Engineer: The target is a MOSC domain protein from the Bacteroidota/Chlorobiota group.

Target sequence: MDDARLAAYLQALEALRFDPIGRVVYLVESPEPGVHLLRAELPLEEGVGCPGDHARRHTPGREVSAMSLEVLRVLRVRPEVPGDNLILEGIDLRALRPGDRLLVGEVVLERSDRPHQPCGTFRARTSPEAFEAVAQTGLRGALFTVRRGGVVQVGDPVRKL

Starting minibinder sequence: MHVLRVRDIRDRRVLRAAISELNKLAREKGYNIFITIVPNPKSGSYTLYIYFEKGEAEDVREVLRRFGLEAEEAQ

Analyst: Every structure and effect on binding described here is computed, not measured in an experiment.

Engineer: What happens with binder Val3 to Phe and Glu56 to Ala?

Analyst: Predicted affinity falls sharply, so the starting design remains the current lead. Neither position has a steady contact with the target before or after, which leaves the drop unexplained.

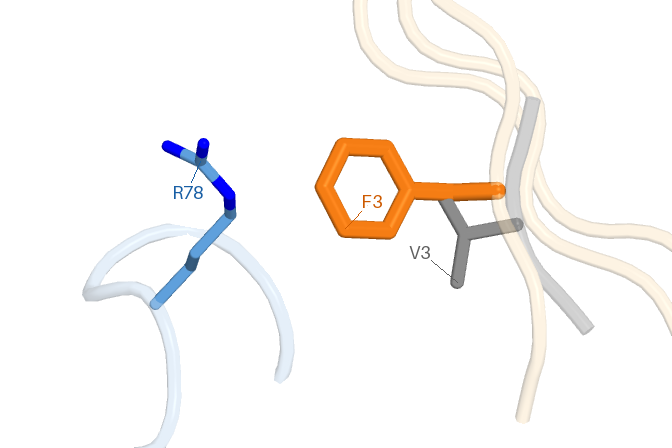
Val3 to Phe near target Arg78, with the old side chain gray, the new one orange and the target blue. Dashes in these pictures mark polar contacts in a single prediction; some don't hold up in repeat predictions, and the text doesn't count them.

Engineer: And Asn23 to Leu with Phe34 to Leu?

Analyst: The pair is predicted to bind more tightly and becomes the current lead. In the binder's first helix, position 23 trades a hydrogen bond to target Glu32 for nonpolar contact with target Val35. On its third strand, Leu34 keeps the phenylalanine's contacts with target Gly34, His36, Val81 and Arg125. The new hydrophobic contact may help, but this step cannot separate the mutations.

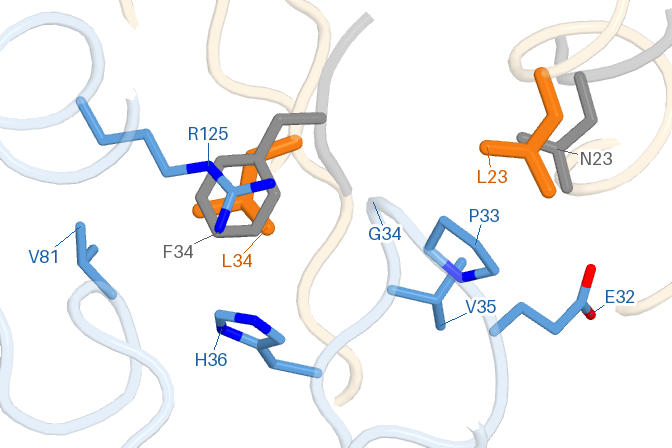
Asn23 to Leu and Phe34 to Leu, with target Glu32, Val35, His36, Val81 and Arg125.

Engineer: What about Gln75 to Asn?

Analyst: Predicted affinity holds level, and the mutation is not kept. The binder's terminal residue loses a faint contact with target Arg78, while binder Tyr51 gains a hydrogen bond to that arginine.

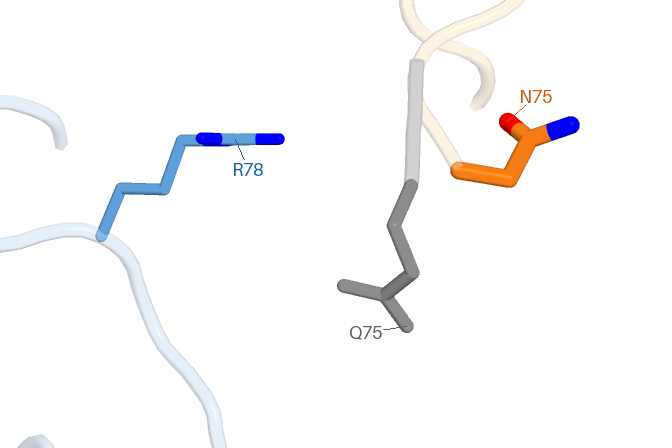
Gln75 to Asn beside target Arg78.

Engineer: How does Thr36 to Val fare, on the third strand?

Analyst: Predicted affinity rises, and Val36 joins the current lead. Threonine lies against target His36 and Glu80, valine against only Glu80, and binder Pro39 loses touch with target Leu38. Those contacts don't explain the gain, though replacing a hydroxyl with a methyl may make this position easier to bury.

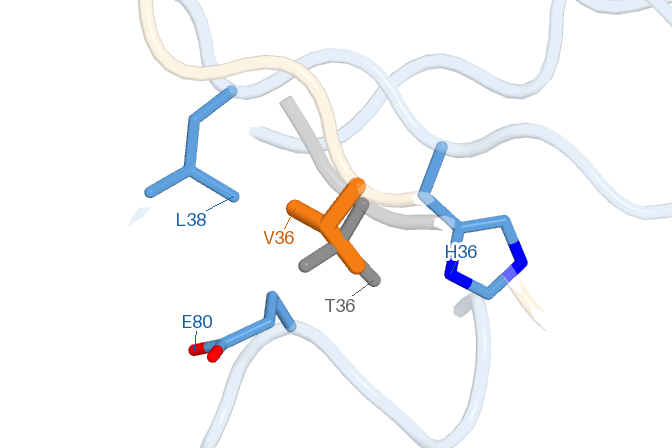
Thr36 to Val among target His36, Leu38 and Glu80.

Engineer: And its neighbour, Ile35 to Val?

Analyst: Predicted binding is about the same, so isoleucine stays. Both residues form backbone hydrogen bonds with target Gly34 and His36, which probably makes the shorter side chain unimportant.

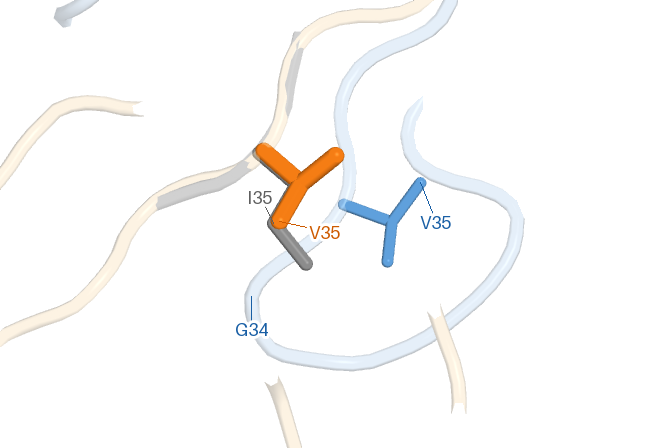
Ile35 to Val near target Gly34 and Val35.

Engineer: What does Met1 to Gln do?

Analyst: It is predicted to be harmless, but isn't adopted. Methionine, at the binder's tip, rests against target Arg125, while glutamine only grazes that residue and Ala124 in the same target helix.

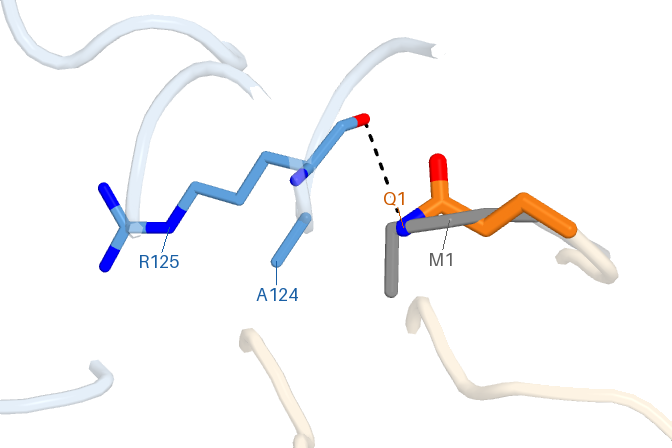
Met1 to Gln beside target Ala124 and Arg125.

Engineer: And Lys29 to Arg, in the first helix?

Analyst: Predicted affinity hardly moves, and the current lead stands. Both side chains are positive, and neither engages the target steadily.

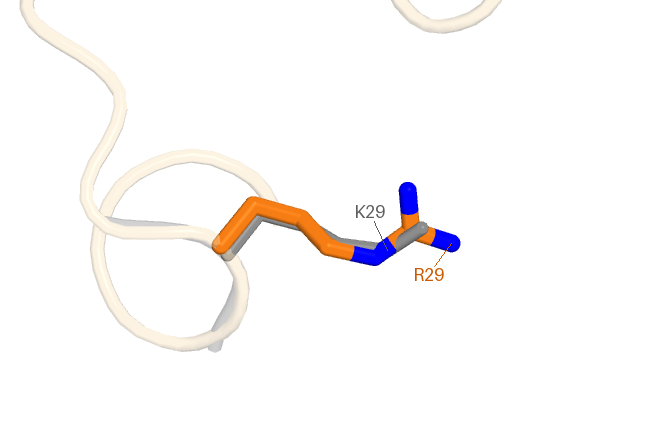
Lys29 to Arg, with no target residue close enough to draw.

Engineer: What about Val3 to Phe alone?

Analyst: It is predicted to be neutral and is left out. From the first strand, Phe3 now reaches target Arg78, which loses its hydrogen bond to binder Gln75. Binder Val36 also meets target His36, and binder Tyr51 meets target Glu80. The earlier drop may therefore reflect Glu56 to Ala or the combination, although the surrounding design has changed.

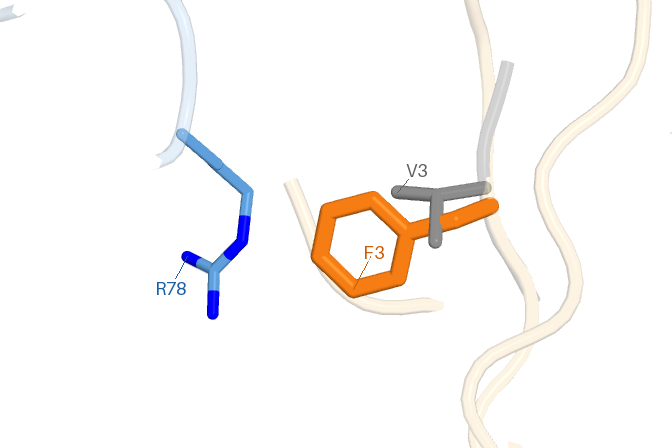
Val3 to Phe near target Arg78.

Engineer: How about Gln75 to Asp?

Analyst: There is no real change in predicted affinity, so glutamine stays. Either residue makes a backbone hydrogen bond to target Arg78, and the added negative charge brings no evident benefit.

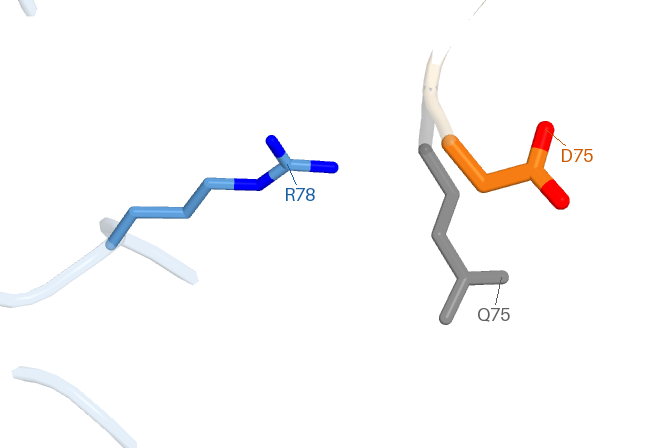
Gln75 to Asp beside target Arg78.

Engineer: And Val36 to Ser?

Analyst: That design is predicted to bind more weakly, so valine stays. Serine keeps the contact with target Glu80 and adds a hydrogen bond to it, while binder Pro39 regains target Leu38. Since valine beats both serine and threonine, nonpolar bulk seems worth more here than a hydroxyl, which must shed water to be buried.

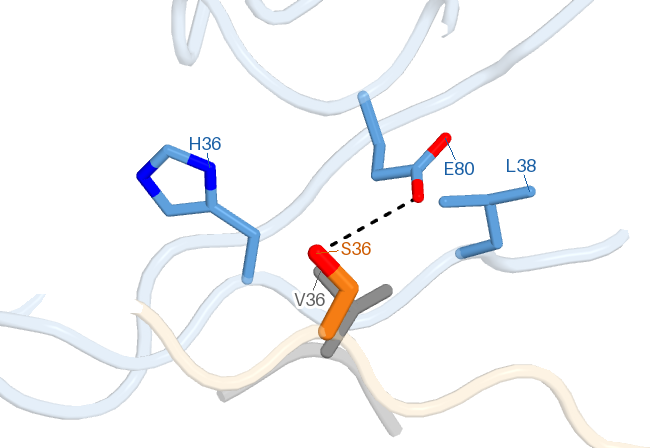
Val36 to Ser among target His36, Leu38 and Glu80.

Engineer: What comes of Tyr49 to Asn, on the fourth strand?

Analyst: It is predicted to be helpful and enters the current lead. Tyrosine only brushes target Arg78, whereas asparagine hydrogen-bonds to target Glu80. Binder Tyr51 also settles against that glutamate, and binder Val36 against target His36. A compact hydrogen-bond donor plausibly suits the carboxylate while leaving its neighbours room.

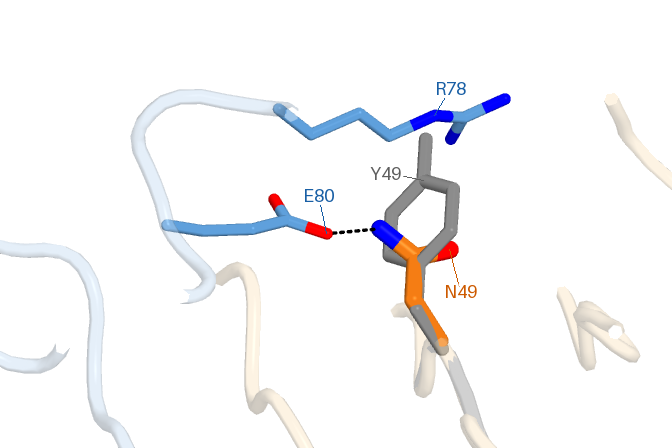
Tyr49 to Asn with target Arg78 and Glu80.

Engineer: And Ile37 to His, on the third strand?

Analyst: Predicted affinity falls steeply, and the mutation is dropped. Histidine preserves the backbone hydrogen bonds to target His36 and Leu38 and the contact with target Leu37, but loses target Val35. A polar ring probably fits this hydrophobic patch poorly.

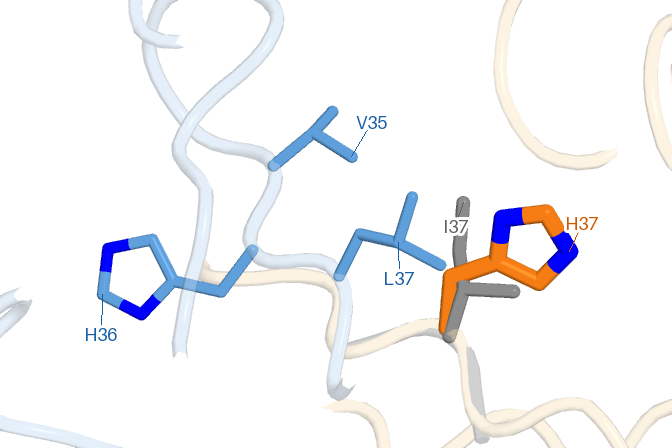
Ile37 to His with target Val35, His36 and Leu37.

Engineer: What about Ile37 to Trp with Tyr51 to Phe?

Analyst: The pair is predicted to bind much more weakly, so neither is kept. Like histidine, Trp37 retains the backbone pairing but loses target Val35, suggesting that shape matters as well as hydrophobicity. On the fourth strand, Phe51 still touches target Arg78, Glu80 and Val81 but lacks the hydroxyl that bonds to Glu80. Binder Asn49 loses its bond to that glutamate too, and binder Val36 parts from target His36. Either mutation could contribute.

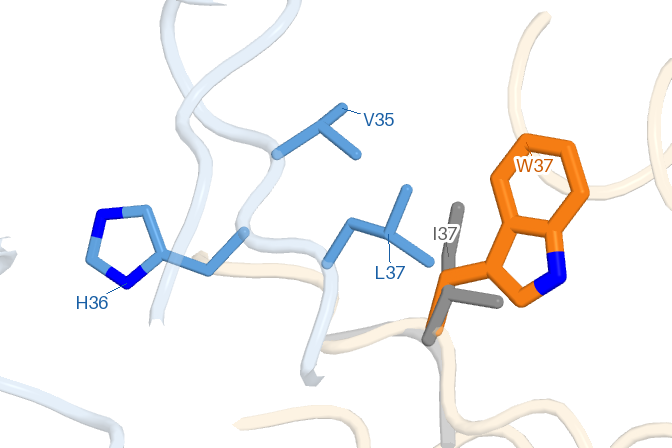
Ile37 to Trp with target Val35, His36 and Leu37.

Engineer: How does Ile19 to Lys do, in the first helix?

Analyst: Predicted affinity is essentially unchanged, and isoleucine stays. Lysine turns a glancing contact with target Val35 into a fuller one and forms a salt bridge with target Glu32. The cost of pulling those charges from water may cancel the benefit.

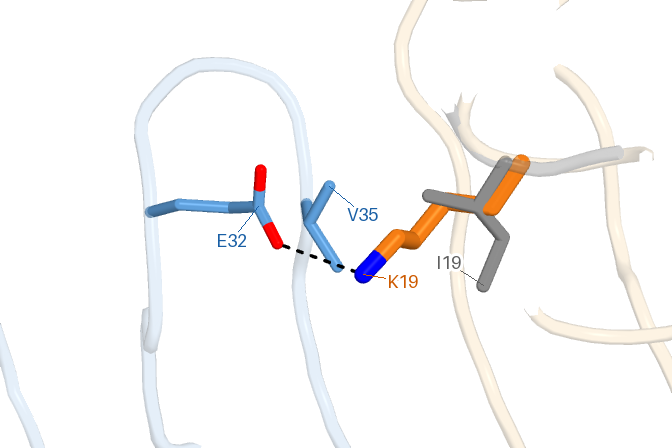
Ile19 to Lys near target Glu32 and Val35.

Engineer: And Met1 to Tyr with Pro39 to Phe?

Analyst: Together they are predicted to be harmful and are discarded. Tyr1 only skims target Arg125 and Thr126, where methionine sits against the arginine. On the third strand, Phe39 gives up proline's contact with target Leu37. Binder Asn32 and Asn49 lose their hydrogen bonds to target Ala124 and Glu80, respectively, and binder Val36 leaves target His36. Neither mutation can be blamed alone.

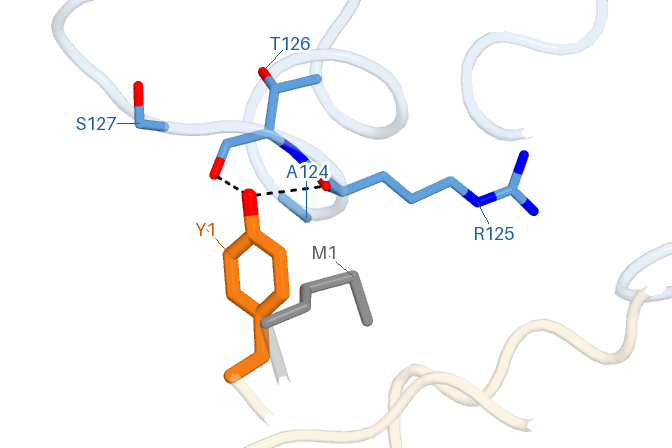
Met1 to Tyr with target Ala124, Arg125, Thr126 and Ser127.

Engineer: What if Met1 to Gln and Ile35 to Val come together?

Analyst: They are predicted to be neutral, as each is separately, and the current lead stands. Val35 keeps the backbone pairing. Gln1 touches target Arg125 and hydrogen-bonds to the backbone of target Ala124, but binder Asn32 loses its own bond there, perhaps an even trade.

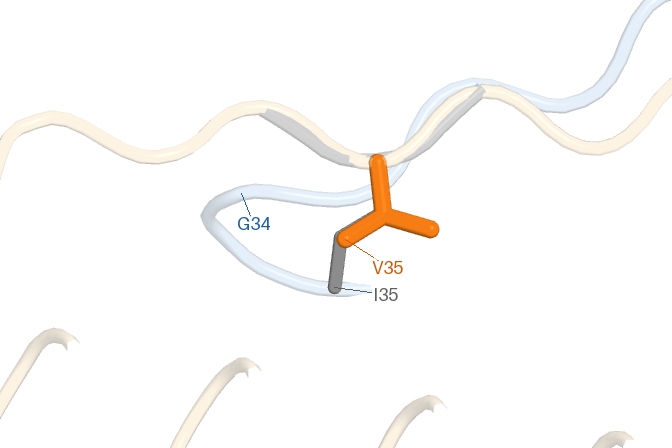
Ile35 to Val near target Gly34.

Engineer: And Gln75 to Asn on this lead?

Analyst: Again predicted affinity stays level, and glutamine is retained. A backbone hydrogen bond to target Arg78 fades to a light touch, suggesting that it contributes little.

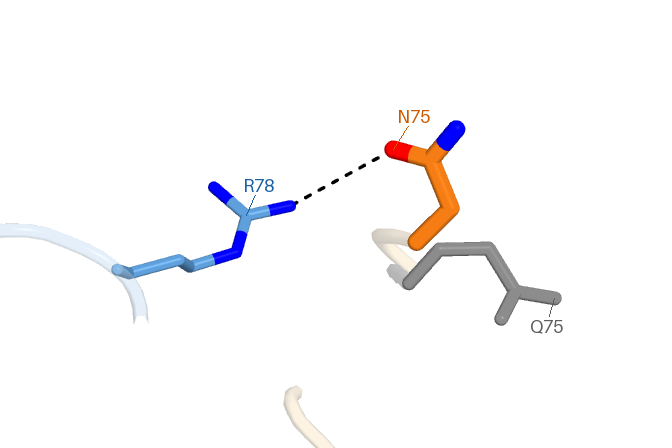
Gln75 to Asn beside target Arg78.

Engineer: What about Leu23 to Trp with Ile33 to Asn?

Analyst: Predicted affinity falls a long way, so both are dropped. Trp23 hydrogen-bonds to the backbone of target Pro33 but gives up leucine's contacts with target Gly34 and Val35. Binder loop position 33 only grazes target Gly34 either way. Binder Ile35 picks up target Val35, while binder Asn32 loses its bond to target Ala124. Losing leucine's fit may matter, but the polar Asn33 could also unsettle the binder.

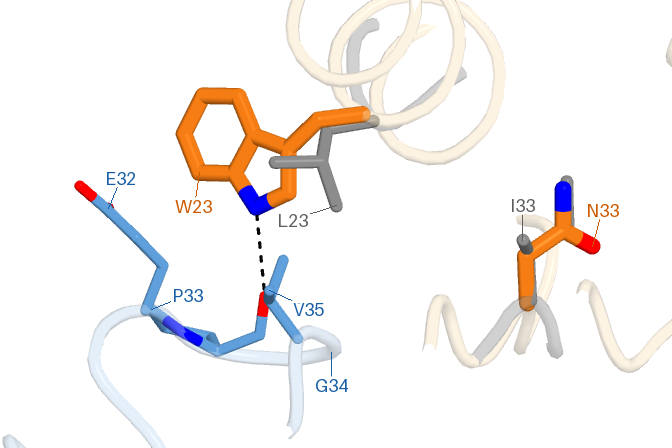
Leu23 to Trp and Ile33 to Asn, with target Glu32, Pro33, Gly34 and Val35.

Engineer: Which design comes out best overall?

Analyst: The one carrying Asn23 to Leu, Phe34 to Leu, Thr36 to Val and Tyr49 to Asn. It is predicted to bind far more tightly than the start, with a confidently modelled interface.

Final sequence: MHVLRVRDIRDRRVLRAAISELLKLAREKGYNILIVIVPNPKSGSYTLNIYFEKGEAEDVREVLRRFGLEAEEAQ

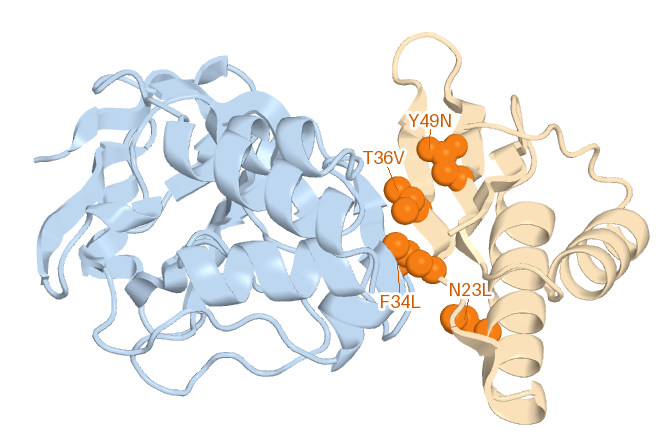
The final complex, with the target pale blue, the binder pale orange and side chains that differ from the start as orange spheres.

Engineer: So what does this target want from a binder?

Analyst: The predictions favor a strand that pairs, through binder positions 35 and 37, with the backbone of target Gly34, His36 and Leu38. Around it they favor modest aliphatic side chains: Ile37 against target Val35 and Leu37, Val36 against target His36 and Glu80, and the jointly introduced Leu23 and Leu34 around target Gly34. Target Glu80 appears best served by hydrogen bonds from the adjacent binder strand, through Asn49 and probably Tyr51.

They disfavor rings at binder position 37 and hydroxyls at 36. Binder Pro39 and Leu23 look worth preserving, though that evidence comes from paired mutations. Extra polar contacts at the edges, even a salt bridge, bring no predicted gain.